# Fitting a nanobody to a cupin pocket and its polar rim

The site on this cupin type-2 domain-containing protein from Aurantimonadaceae poses a mixed chemical problem. Its strands present aromatic and aliphatic side chains, while the surrounding loops offer charges, small polar groups and exposed backbone. A binder has to cover the hydrophobic surface while compensating the polar groups for the water they lose.

Target sequence: MKATLADLKSRLPLPATAEWPEGRFHVEALAHGTMSLQLFAPRGEDRRAPHSQDVLYIVISGRSGFLHEGERTEAKVGDALFVSAGETHRFEDVSDDFATWVIFWGPEGGEAESPNPSVFAAIDA

Starting nanobody sequence: QVQLVETGGGLVQPGGSLKLSCAASGSTIVFILMGWYRQAPGKQRELVATMTSGGGIKSEDSVKGRFTISRDNAKNTVYLQMNSLKPEDTAVYYCNAIRDRHFSEGYWGQGTQVTVSS

All structures and binding effects here are computational predictions, with no experimental measurements behind them.

At the start, the nanobody's CDR3 loop places Phe103 among target His26, Gln38, Phe40, Arg48, Val102 and Phe104. Framework residues of the binder, including Tyr37 and Gln44 through Leu47, lie against the target around Glu69 and Gly86. Residues are numbered sequentially along each chain, not by an antibody convention.

## Round 1: T50M/E105F/G106V

The combination T50M/E105F/G106V is predicted to diminish binding greatly. In the starting binder, Glu105 in CDR3 forms a salt bridge with target Arg47, while Thr50 in CDR2 and Gly106 only graze the target. The variant cannot be placed reliably. Crowding by the larger side chains is plausible, but no one swap can be blamed, and the starting design stays.

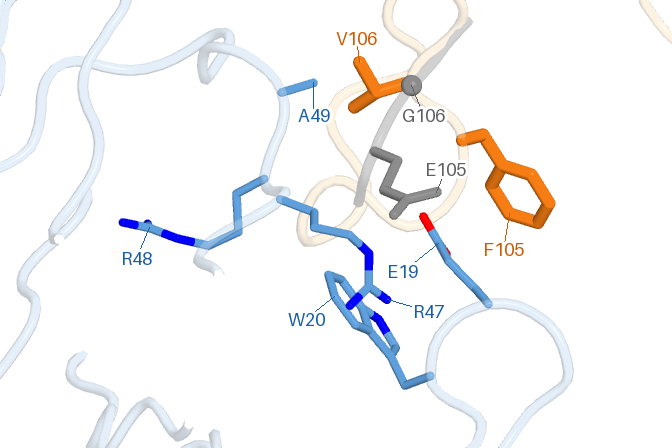
E105F/G106V laid onto the earlier design's pose near target Glu19, Arg47 and Ala49, with old side chains gray, new ones orange and target residues blue. Only one of the repeated predictions is pictured each time, with dashes for its possible hydrogen bonds; some don't hold up in repeat predictions, and the text doesn't count them.

## Round 2: R101H

R101H, in CDR3, is computed to be unfavorable. The binder's arginine lies against target Glu108 and forms a salt bridge with it, whereas histidine only brushes target Ser52, Gln53 and Glu108. A shorter, mostly neutral side chain probably cannot replace that charge pairing, so Arg101 is kept.

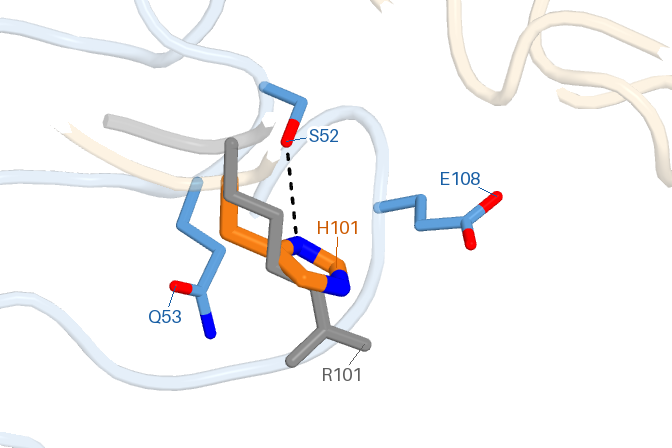
R101H beside target Ser52, Gln53 and Glu108.

## Round 3: L33Y/K58R/N96D

Together, L33Y/K58R/N96D are strongly disfavored by the calculation and are dropped. Binder Leu33 in CDR1 originally rests on target Ser52, Lys58 in CDR2 hydrogen-bonds to target Ser84 and the Ala85 backbone, and Asn96 in CDR3 skims target Ala49 and Pro50. No dependable binding geometry emerges for the variant, leaving the effects of added bulk and new charge unresolved.

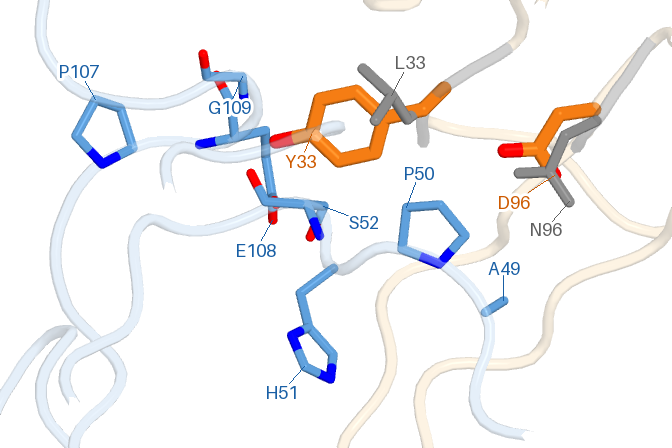
L33Y/N96D laid onto the earlier design's pose near target Ala49, Pro50, Ser52 and Glu108.

## Round 4: L33T/T50Y

The pair L33T/T50Y is computed to be highly unfavorable and is discarded. It shortens the binder leucine that meets target Ser52 and puts a large ring where threonine lightly touched target Gly86. Either could spoil the fit, but the modelled complex is too uncertain to tell.

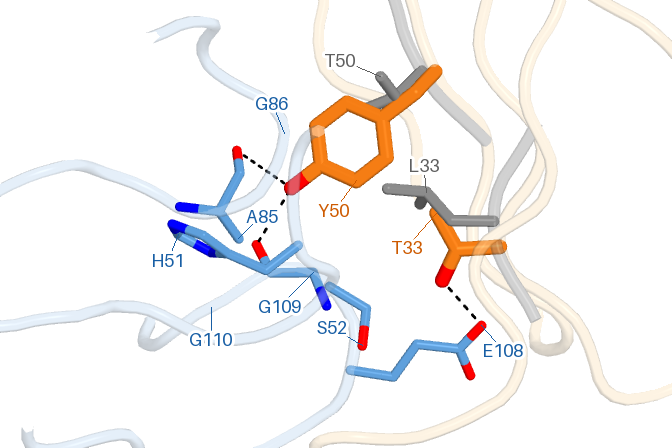
L33T/T50Y with target Ser52, Ala85, Gly86 and Glu108.

## Round 5: H102M

H102M, in CDR3, is predicted to diminish binding. Methionine preserves the histidine's contact with target Phe104 but gives up its hydrogen bonds to target Gln38 and Gln53. Although the backbone of binder Arg101 gains a bond to target Ser52, a nonpolar side chain seems a poor neighbor for these amides. The swap is not kept.

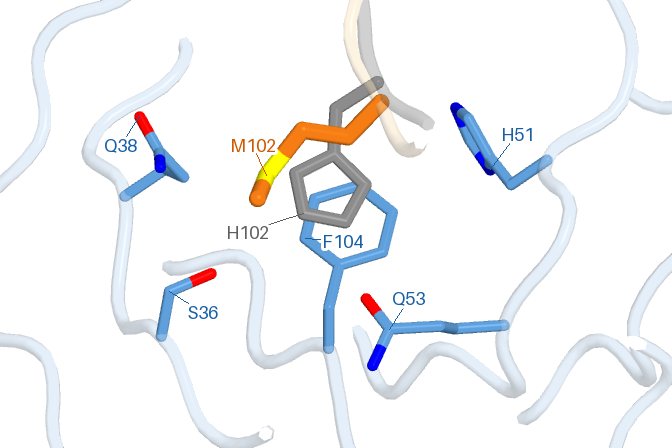
H102M among target Gln38, His51, Gln53 and Phe104.

## Round 6: N96Q

On its own, N96Q is heavily disfavored by the calculation. Binder Asn96, at the base of CDR3, makes only glancing contact with target Ala49 and Pro50, yet the glutamine variant has no trustworthy placement. The contacts do not explain so large an effect. Asparagine, which stays, may help set the shape of the loop.

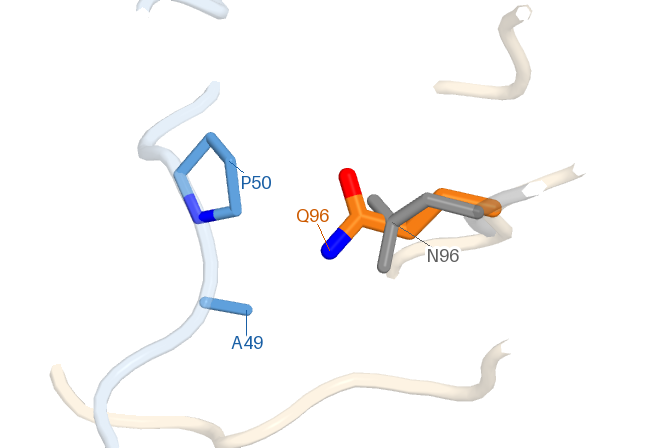
N96Q next to target Ala49 and Pro50.

## Round 7: L33Q/R101H

L33Q/R101H is predicted to diminish binding sharply and is set aside. The binder loses both the leucine against target Ser52 and the arginine paired with target Glu108, and its new contacts cannot be assigned. Since R101H alone costs less, a polar residue at position 33 probably adds to the damage.

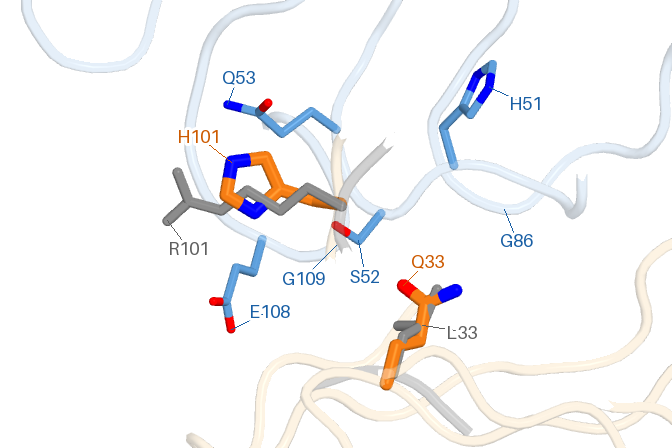
L33Q/R101H near target Ser52, Gln53, Gly86 and Glu108.

## Round 8: F103W/G106K

The CDR3 swaps F103W/G106K are computed to be very unfavorable. Binder Phe103 fills the pocket on the target's strands, while Gly106 sits lightly against target Glu19 and Ala49. Tryptophan may be too large, or lysine may strain the loop, but without a reliable complex both remain conjecture. Neither is retained.

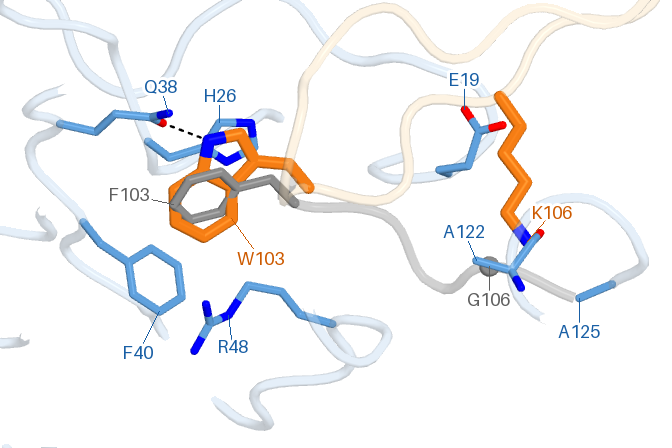
F103W/G106K with target Glu19, His26, Gln38, Phe40 and Arg48.

## Round 9: I98A

I98A, also in CDR3, is disfavored by the calculation. Isoleucine only grazes target Pro50, His51 and Ser52, but alanine makes no lasting contact at all, and binder Ile32 loses its hold on target Ser52. Ile98 may therefore support the packing around it, and it remains.

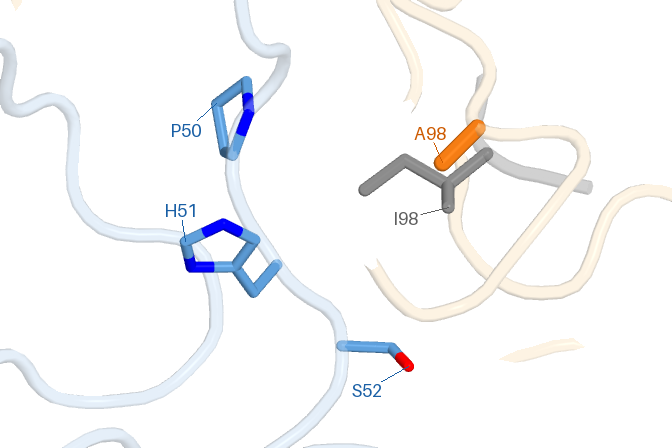
I98A opposite target Pro50, His51 and Ser52.

## Round 10: R101H/G106A

In combination, R101H/G106A is predicted to diminish binding. Binder His101 now hydrogen-bonds to target Ser52 and lies against Gln53 and Glu108, but the salt bridge is again absent. Binder Ala106 adds no real contact, and nearby Ser104 loses its hydrogen bonds to target Glu19 and Ala49. The losses apparently outweigh the gains, leaving the starting nanobody as the best design so far.

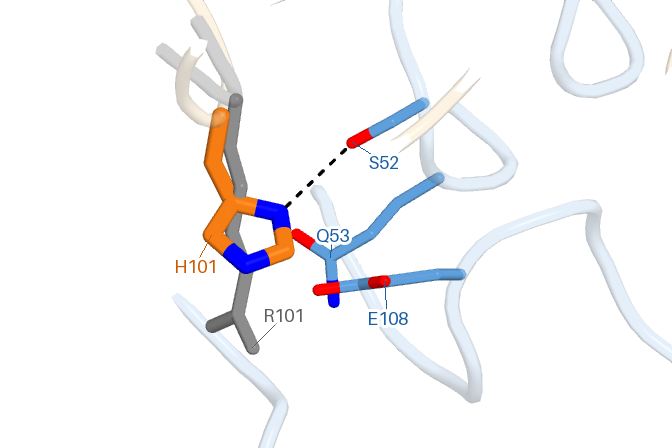
R101H with target Ser52, Gln53 and Glu108.

## Round 11: E105Q

E105Q is predicted to boost binding. The binder's glutamate pairs with target Arg47 but also sits close to the negative charge of target Glu19. Glutamine keeps the existing backbone bond to Glu19, adds a side-chain bond to that residue's backbone, and lies against target Trp20 as well as Glu19 and Arg47.

Trading repulsion for a hydrogen bond seems worth the lost salt bridge, even though binder Asp100 now lies near target Glu19. This variant becomes the best design so far.

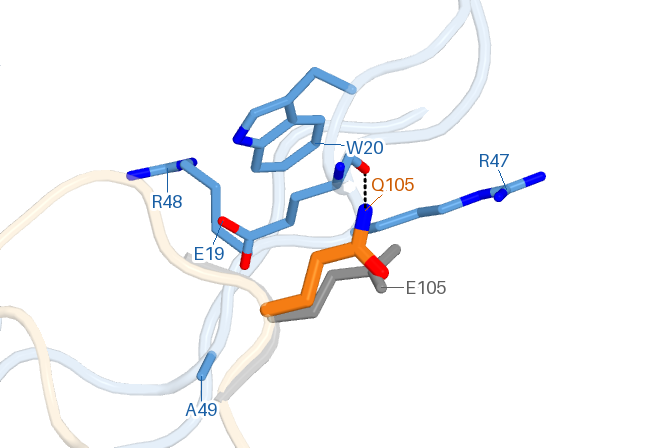
E105Q beside target Glu19, Trp20 and Arg47.

## Round 12: Q105W

At the same position, Q105W is computed to be unfavorable. The binder's backbone still bonds to target Glu19, but the side-chain hydrogen bond and the contact with target Trp20 disappear. A bulky aromatic ring probably fits this charged edge poorly, and Gln105 is kept.

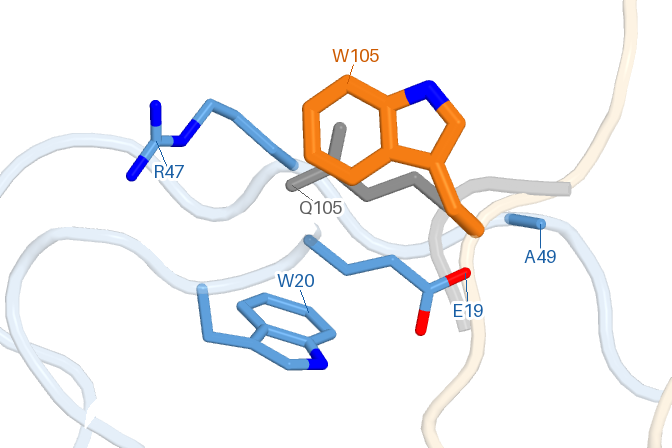
Q105W near target Glu19, Trp20, Arg47 and Ala49.

## Round 13: D100G/H102G

The double swap D100G/H102G is favored by the calculation. Removing binder Asp100 takes a negative charge away from target Glu19, and the Gly100 backbone bonds to target Ser52. Binder Gly102 gives up the histidine's side-chain contacts but bonds through its backbone to target His51 and Gln53. Binder Ile98 also settles against target Pro50, His51 and Ser52.

Hydrogen bonds from binder Lys58 to target Ser84 and from binder Phe103 to target Trp20 are lost. Charge relief and a closer backbone fit may both contribute, though their shares cannot be separated. Both glycines are carried forward.

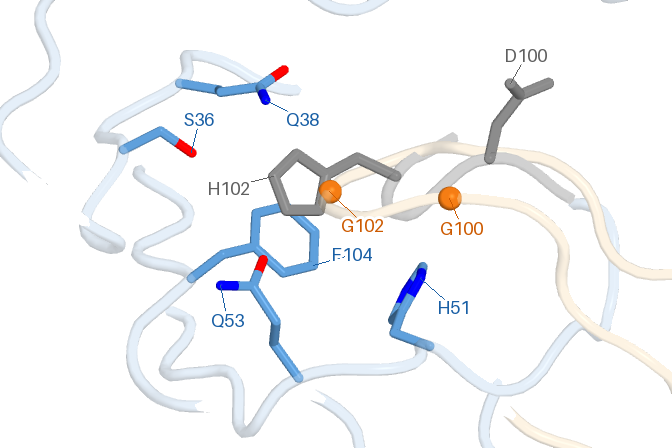
D100G/H102G with target Gln38, His51, Gln53 and Phe104.

## Round 14: I32V/G56R/Q105P

I32V/G56R/Q105P, spanning all three CDRs, is computed to be favorable. Where binder Gly56 had no stable contact, arginine reaches the backbone of target Gly109 and Gly110, whose carbonyls suit its hydrogen-bond donors. Binder Val32 keeps contact with target Glu108 but leaves Ser52, and binder Arg101 gains packing against Glu108.

Binder Pro105 rests on target Glu19 without the glutamine's hydrogen bonds, perhaps compensating by stiffening the loop. The gain belongs to the set, and all three swaps enter the best design so far.

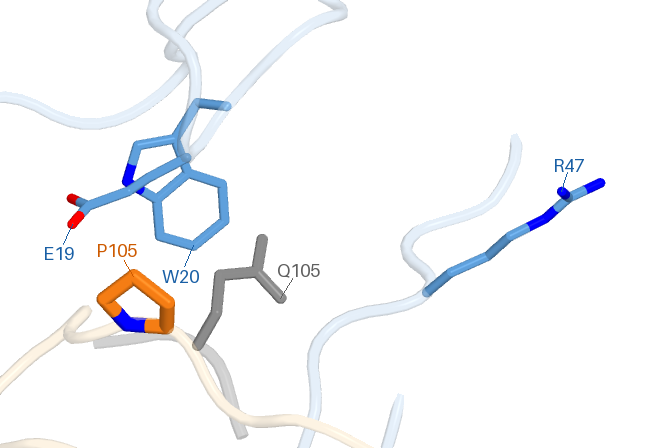
Q105P alongside target Glu19, Trp20 and Arg47.

## Round 15: G102R/G106K

G102R/G106K is strongly disfavored by the calculation. Binder Arg102 forms a salt bridge with target Glu28 and hydrogen bonds to Ser36, Gln53 and the Thr34 backbone. Binder Lys106 spreads over target Arg47, Arg48 and Ala49.

However, the backbone bonds of binder Gly102 are gone, binder Arg101 loses its salt bridge with target Glu108, and binder Phe103 parts from target His51. The long side chains may win their contacts by displacing the loop, so both glycines stay.

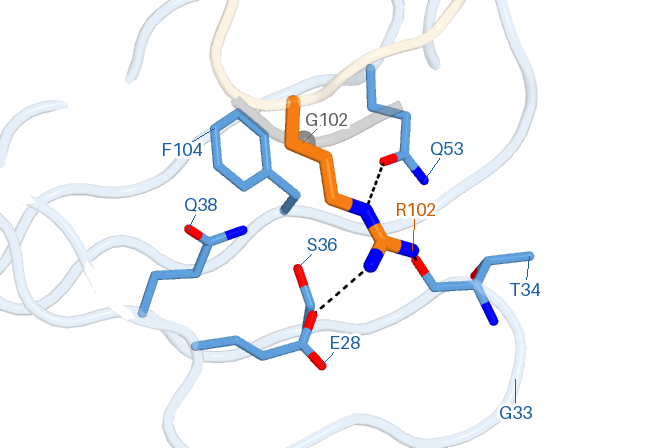
G102R among target Glu28, Thr34, Ser36, Gln53 and Phe104.

## Round 16: L33W/P105R

The swaps L33W/P105R are predicted to diminish binding severely and are not adopted. Binder Trp33 extends beyond target Ser52 to Ala85, Gly86 and Gly109, and binder Arg105 forms hydrogen bonds with target Glu19 that proline lacked. Binder Glu46 comes near the like charge of target Glu69, which may reflect a shifted framework, but the contacts do not readily explain a loss this large.

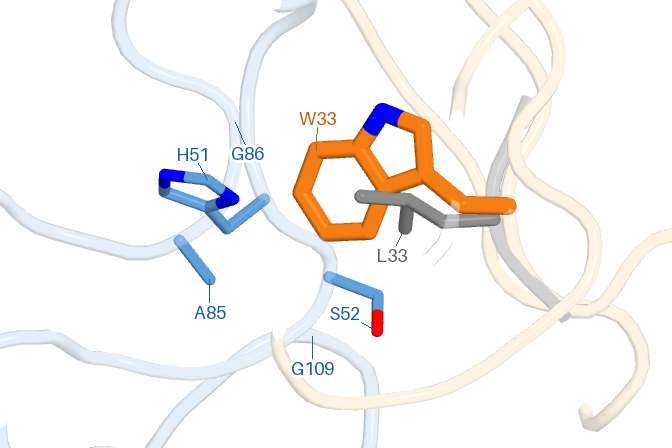
L33W against target Ser52, Ala85, Gly86 and Gly109.

## The resulting design

The best design overall comes from round 14 and is predicted to bind far better than the start, with a confidently modelled interface. It carries I32V/G56R/D100G/H102G/E105P.

Final sequence: QVQLVETGGGLVQPGGSLKLSCAASGSTIVFVLMGWYRQAPGKQRELVATMTSGGRIKSEDSVKGRFTISRDNAKNTVYLQMNSLKPEDTAVYYCNAIRGRGFSPGYWGQGTQVTVSS

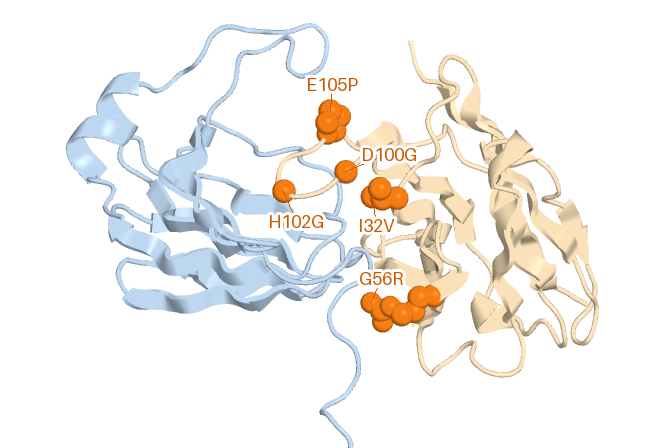
The whole final complex, with the target pale blue, the binder pale orange and side chains that differ from the start as orange spheres.

## What this target wants from a binder

The predictions favor a hydrophobic anchor on a close-fitting CDR3. In the binder, Phe103 occupies the pocket, Ile98 covers target Pro50 through Ser52, and Arg101 supplies a long, positive partner for target Glu108. Glycines at binder positions 100 and 102, favored as a pair, let the backbone hydrogen-bond to target His51, Ser52 and Gln53.

Near target Glu19, the calculation prefers a neutral residue of modest size at binder position 105: glutamine, or proline when accompanied by Val32 and Arg56. That arginine offers hydrogen bonds to exposed target backbone. Binder Tyr37, Gln44 through Leu47, and Trp108 complete the interface, although no swap tests them.

The predictions argue against shortening binder Ile98, replacing Arg101 with histidine, or lengthening Asn96. Every variant that alters binder Leu33, Thr50, Phe103 or Gly106 also fares worse, though always alongside other swaps. Added bulk deserves particular caution, because on this surface extra contacts can accompany much weaker predicted binding.